User: The target is a PTS system protein from Bacillaceae.

Target sequence: MKNILLACSSGMSTSLLVTKMEEVAKEQGIEVNIWAVGQDKAQTEMEKADVLLIGPQMRFMKKKFEKMASEYNLPLDVIDPVAYGRVDGKAVLNKALELIGD

Starting minibinder: GEEDEEEEFRAFLKRFDRALDKAEELLDRLEGSDNEETVERILMSAFTLIFDAFMSGDASVDEFDEFLDDLLRAIEDALSQ

The predicted pose of the binder on its target:
Amino acid sequence: MKNILLACSSGMSTSLLVTKMEEVAKEQGIEVNIWAVGQDKAQTEMEKADVLLIGPQMRFMKKKFEKMASEYNLPLDVIDPVAYGRVDGKAVLNKALELIGD
Amino acid sequence: GEEDEEEEFRAFLKRFDRALDKAEELLDRLEGSDNEETVERILMSAFTLIFDAFMSGDASVDEFDEFLDDLLRAIEDALSQ
């Protein structure tokens, strides 16, 4: 089970991205748990995560998230804005799995 | 065509990325201040609105660049009051 946390604005675009990632994971036979939270809840949710992906709109917060995540040895990166804009669930899921190290 | 849309999208991303750098620099200066969380929320709302508006075709690259510059300038002006 791979726990993938997204820190991005909640909305239709974020919900669609999660759905696309879940569809790709199911097609590939990968067990994932994917959820998205806003910046206010990100710190409290990091304990549950294996990886953090930051929405491109939140990149200006990356250093702050890195400080928080270091306490949990949580790998993180910013979602590629091209993949985010195209709602490319495969690209985003693959990046999450790559960061986890499997 | 599609090539024009891709070029416009990449131009937007370049400008968006530059604005994010300026926002990060601003927040570095505000670290620990009473205003930090308020400015963070303003910037979050603005960048989310801008990204979504561009993706829906509601505004051009130049309009977003002007808006972001004006917003950052207004925030800095308000903080110096």

Reply: All structures and binding outcomes here are computed predictions, with no experimental support.

User: Binder Leu13 rests on target Pro81, and binder Phe51 on target Pro56, Gln57, Tyr84 and Gly85. Are Leu13 to Asn and Phe51 to Gln worth keeping?

Reply: No, predicted binding declines, so the starting design remains the reference, our best so far. Asn13 only grazes target Pro81 and Val82, while Gln51 retains just Tyr84. Polar amides probably cover this largely nonpolar patch poorly.

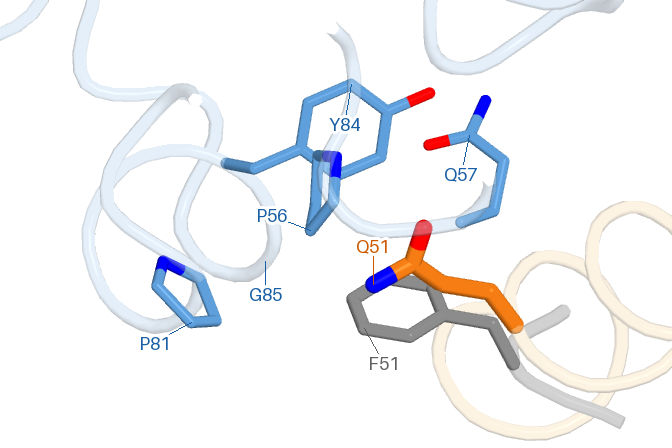
Phe51 to Gln near target Gln57 and Tyr84, with the old side chain gray, the new orange and target residues blue. Throughout, dashed lines are the polar contacts of just the one model drawn; the discussion ignores those that don't recur across predictions.

User: Leu20 touches target Arg59 and Phe60; Met44 touches target Gln39, Met58 and Phe60. How do Leu20 to Gln and Met44 to Thr change engagement?

Reply: They strengthen modelled engagement, and both enter the reference. Gln20 keeps the packing and hydrogen-bonds to the target backbone at Gln57, Arg59 and Phe60. Thr44 touches target Met58 and hydrogen-bonds to Gln39. Satisfying these polar groups plausibly helps, though neither substitution is isolated.

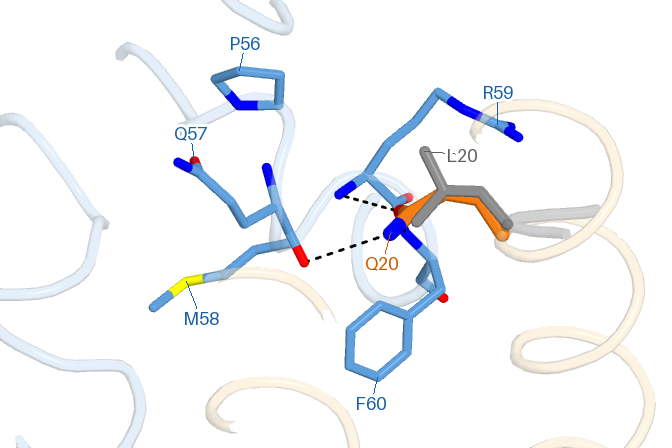
Leu20 to Gln beside target Gln57, Arg59 and Phe60.

User: Thr44 has those contacts, and Phe51 now lies against target Tyr84 and Gly85. Does Thr44 to Lys with Phe51 to Leu make a stronger or weaker candidate?

Reply: Weaker, the prediction suggests. Lys44 touches target Gln39 and Met58 without the hydrogen bond, and Leu51 meets target Gln57 and Tyr84. Losing either that bond or the aromatic ring could be responsible.

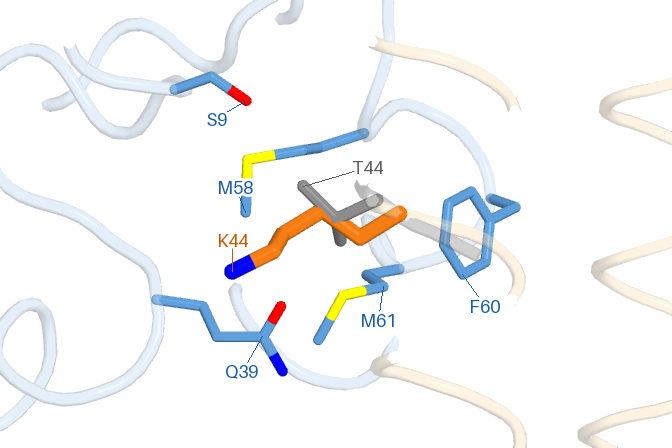
Thr44 to Lys beside target Gln39 and Met58.

User: Glu6 forms a salt bridge with target Arg86, and Phe51 meets target Tyr84 and Gly85. How does Glu6 to Asp with Phe51 to Tyr fare?

Reply: About equally in the model, so the reference stands. Asp6 keeps the bridge. Tyr51 contacts target Gln57 and Tyr84 and hydrogen-bonds to Gly85's backbone. Conserving charge and ring likely preserves the fit.

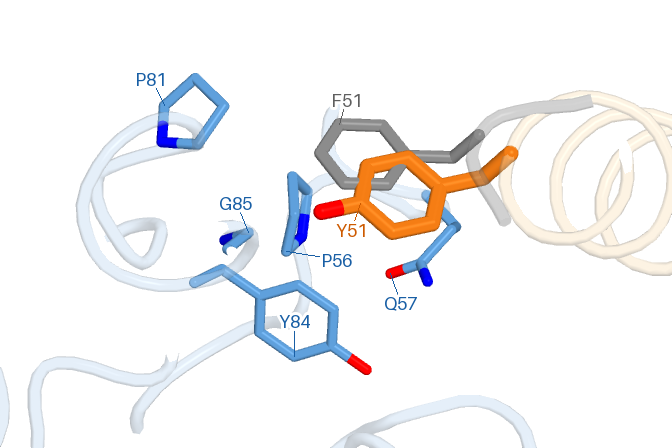
Phe51 to Tyr near target Gln57, Tyr84 and Gly85.

User: Gln20 bonds to the target backbone, and Leu43 touches target Phe60. Following Gln20 to Glu and Leu43 to Phe, how does binding compare?

Reply: It is predicted to be comparable, and neither is adopted. Glu20 bonds to the target backbone at Arg59 and Phe60 but not Gln57, while Phe43 still meets target Phe60. Glutamate's similar shape may let it do much of glutamine's job.

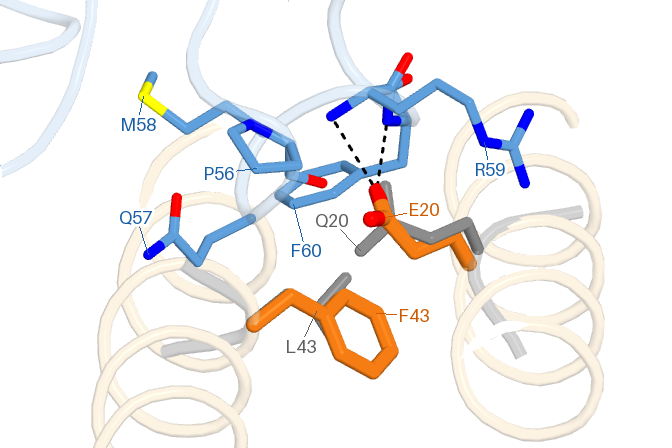
Gln20 to Glu and Leu43 to Phe around target Arg59 and Phe60.

User: Leu13 contacts target Pro81, Phe47 target Gln57 and Phe60, and Phe51 target Tyr84 and Gly85. Are Leu13 to Pro, Phe47 to Trp and Phe51 to Asp worth adopting?

Reply: No, predicted binding declines sharply. The binder cannot be placed reliably, so no contacts explain this. Proline may disrupt the first helix, tryptophan may crowd the interface, and aspartate may bury a charge.

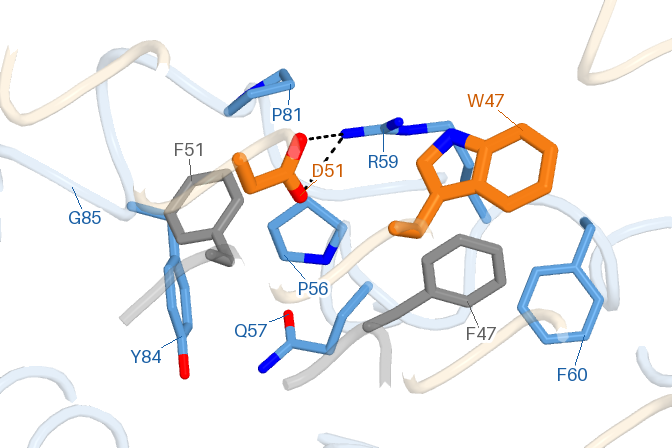
Phe51 to Asp and Phe47 to Trp with target Gln57, Phe60 and Tyr84.

User: Ala23 sits against target Phe60, and Phe51 against target Tyr84 and Gly85. What do Ala23 to Val and Phe51 to Ile do to engagement?

Reply: They weaken it in the model. Val23 still touches target Phe60, but binder Glu24 no longer does, and Ile51 reaches only target Tyr84. These branched side chains may fit less well than a methyl group and a flat ring.

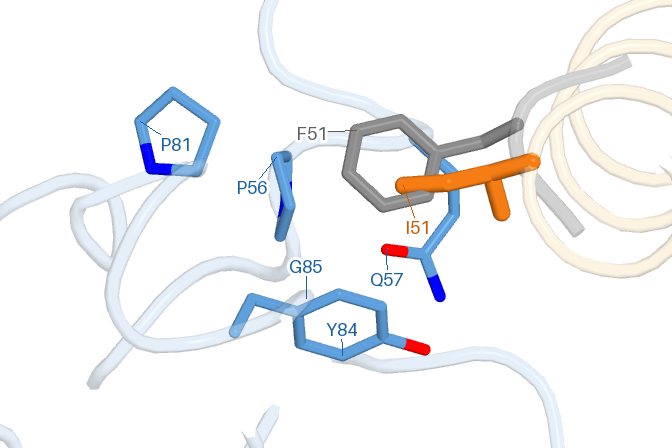
Phe51 to Ile near target Tyr84 and Gly85.

User: Glu40 touches target Met61, bridges to Lys64 and bonds through its backbone to Gln39; binder Glu37 and Ala59 lack steady contacts. Is a variant with Glu37 to Arg, Glu40 to Ala and Ala59 to Lys stronger or weaker?

Reply: Stronger, by prediction, and it becomes the reference. Arg37 reaches target Asp40, Ala40 keeps target Gln39 and Met61 but loses Lys64, and Lys59 has no steady partner. Binder Leu27 gains contact with target Lys64. Positive charge near target Asp40 may help, though the credit cannot be divided.

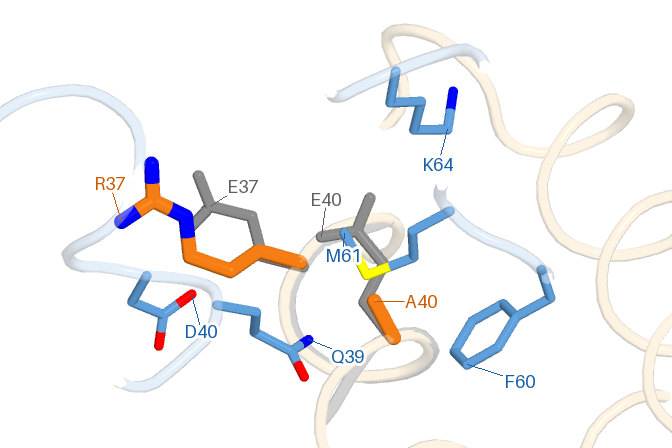
Glu40 to Ala and Glu37 to Arg near target Asp40, Met61 and Lys64.

User: Glu6 and Glu36 pair with target Arg86 and Lys64 respectively, and Gln20 bonds to the target backbone. How do Glu6 to Tyr, Gln20 to Phe and Glu36 to Trp fare?

Reply: Far worse in the prediction. All three rings find packing, but those salt bridges and hydrogen bonds vanish, as does binder Asp21's bridge to target Arg59. Bulk apparently cannot replace matched polar interactions.

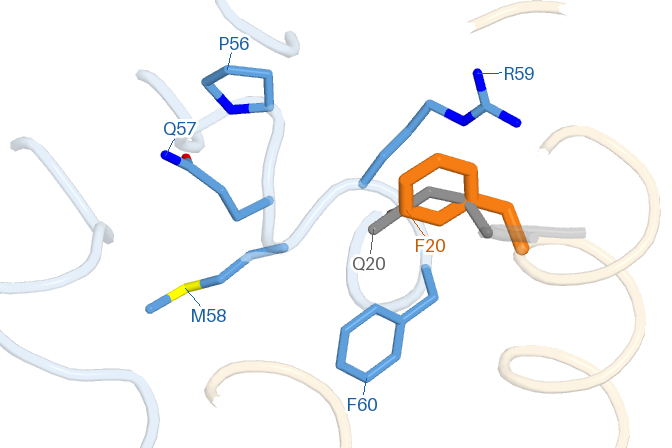
Gln20 to Phe beside target Gln57, Arg59 and Phe60.

User: Ala40 contacts target Gln39 and Met61, and Met55 covers target Gly85. After Ala40 to Gly and Met55 to Ile, how does binding compare?

Reply: Computed binding is comparable, leaving the reference unchanged. Gly40 keeps its backbone bond but loses target Met61, and Ile55 still covers target Gly85. A new hydrogen bond from binder Asp52 to target Gln57 may offset the loss.

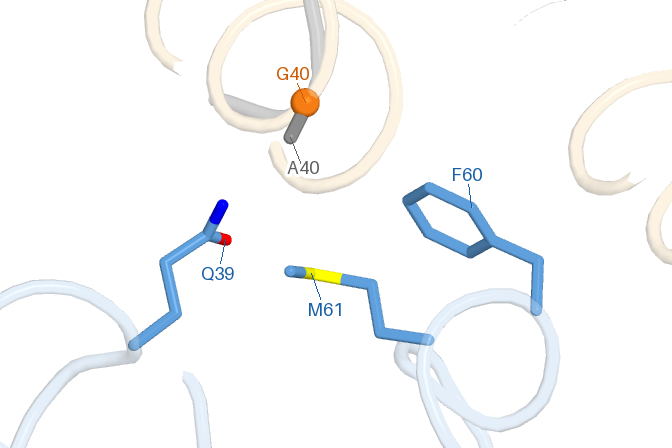
Ala40 to Gly near target Gln39 and Met61.

User: Asp21, Glu36 and Arg41 bridge to target Arg59, Lys64 and Asp40 respectively. Would Asp21 to Ile, Glu36 to Ser and Arg41 to Lys be worth keeping?

Reply: No, expected binding declines. Lys41 preserves its bridge, but Ile21 has no steady partner and Ser36 only brushes target Lys64. Removing acids opposite these basic residues is the likely cost.

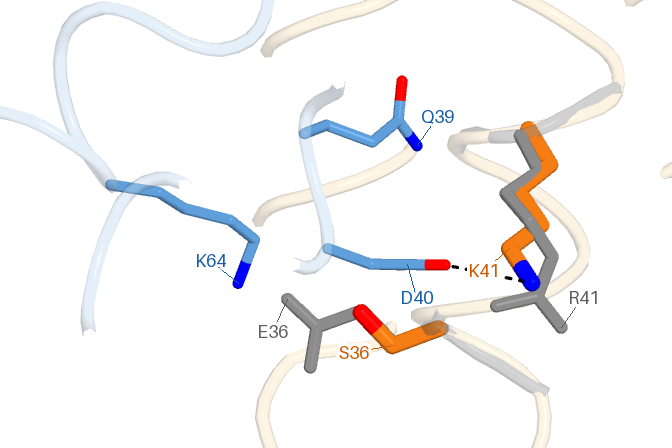
Arg41 to Lys and Glu36 to Ser near target Asp40 and Lys64.

User: Glu6 pairs with target Arg86, while Asp52 skims target Ser13 and Gln57. How do Glu6 to Gln and Asp52 to Met affect engagement?

Reply: Modelled engagement is about unchanged, and neither is kept. Neither new residue holds a steady contact, suggesting that the bridge to target Arg86 is dispensable.

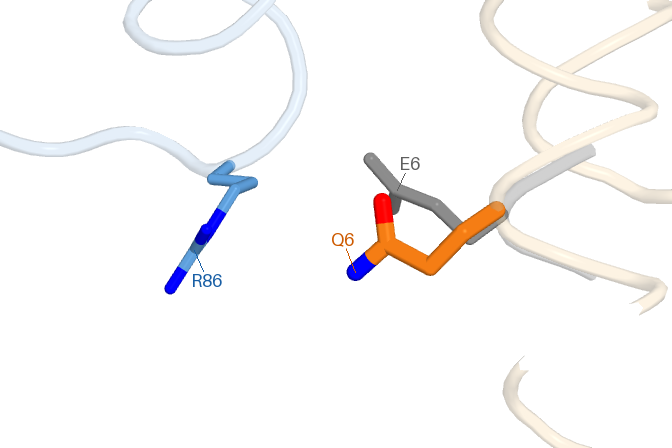
Glu6 to Gln beside target Arg86.

User: Phe16 leans on target Gln57, and binder Ile42 has no steady partner. How does Phe16 to Leu with Ile42 to Arg fare?

Reply: Worse, according to the model. Neither new side chain steadily touches the target, and binder Arg37 loses target Asp40. Leucine may lack the ring's reach, or arginine may disturb the binder's own packing.

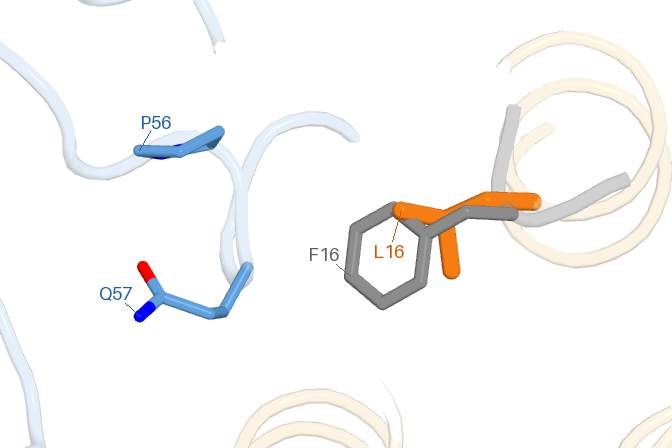
Phe16 to Leu near target Pro56 and Gln57.

User: Phe9 touches target Val82, and Met55 target Gly85. Do Phe9 to Met and Met55 to Phe give a stronger or weaker candidate?

Reply: Stronger, as predicted, and both join the reference. Met9 spans target Val82 and Arg86, Phe55 covers target Gly85, and binder Asp52 hydrogen-bonds to target Gln57. Methionine's flexibility, a ring lying over glycine's exposed backbone, or both could contribute.

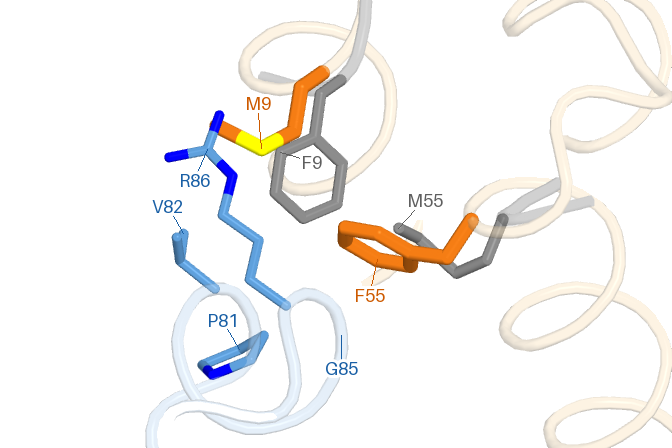
Phe9 to Met and Met55 to Phe near target Val82, Gly85 and Arg86.

User: Met9 has those contacts, Phe16 meets target Gln57, and Ala40 meets target Gln39 and Met61. Following Met9 to Ile, Phe16 to Ile and Ala40 to Gln, how does binding compare?

Reply: It is predicted to be worse than the reference. Gln40 keeps alanine's contacts, but Ile9 retains only target Val82, Ile16 disengages, and binder Phe51 loses target Pro81 and Tyr84. Looser packing across this patch probably accounts for it.

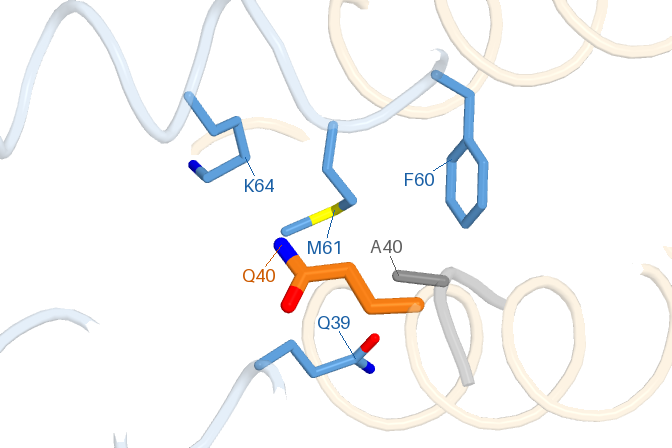
Ala40 to Gln near target Gln39 and Met61.

User: Binder Asp34 sits in a loop without steady target contact, and Ala40 meets target Gln39 and Met61. Are Asp34 to Pro and Ala40 to Glu worth adopting?

Reply: Not especially; predicted binding barely changes. Pro34 gains no partner. Glu40 restores the bridge to target Lys64 while binder Leu27 loses that lysine, possibly an even trade.

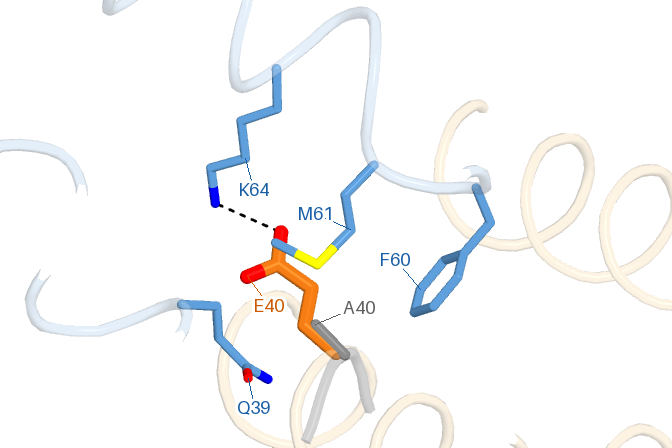
Ala40 to Glu near target Met61 and Lys64.

User: Which design is best overall, and what does this target want?

Reply: The best carries Phe9 to Met, Leu20 to Gln, Glu37 to Arg, Glu40 to Ala, Met44 to Thr, Met55 to Phe and Ala59 to Lys. Its interface is confidently modelled, and its predicted binding is far better than the starting design's.

Final sequence: GEEDEEEEMRAFLKRFDRAQDKAEELLDRLEGSDNERTVARILTSAFTLIFDAFFSGDKSVDEFDEFLDDLLRAIEDALSQ

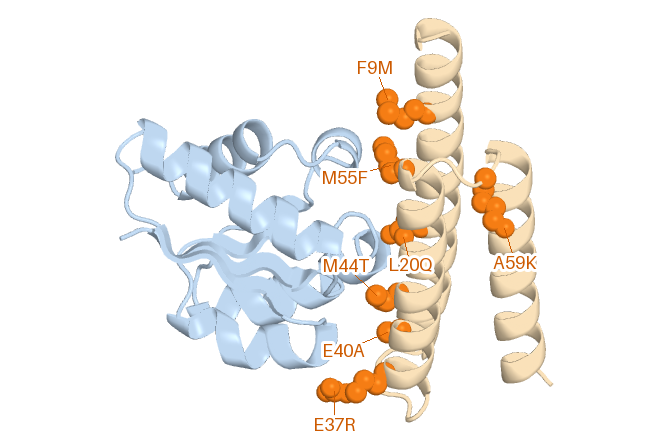
The final complex, with the target pale blue, the binder pale orange and side chains that differ from the start as orange spheres.

The predictions favor two helices that grip the target from Pro56 to Met61. Binder Ala23, Leu27, Leu43 and Phe47 give target Phe60 nonpolar surroundings, while Gln20 hydrogen-bonds to the target backbone and Thr44 to target Gln39. Glutamate also appears acceptable at binder position 20.

They also favor aromatic rings at binder position 16, against target Gln57, and position 51, against target Tyr84, where phenylalanine or tyrosine serves. Nonpolar binder Met9, Leu13 and Phe55 cover target Val82, Pro81 and Gly85. Around this packing, binder acids at 21 and 36 complement target Arg59 and Lys64, and bases at 37 and 41 face target Asp40. Binder positions 6 and 40 seem more tolerant.

Because substitutions come in groups, each preference is an inference. Still, the predictions argue against losing the rings at binder positions 16 and 51, replacing polar partners with bulky hydrophobic residues, or putting proline within the first helix.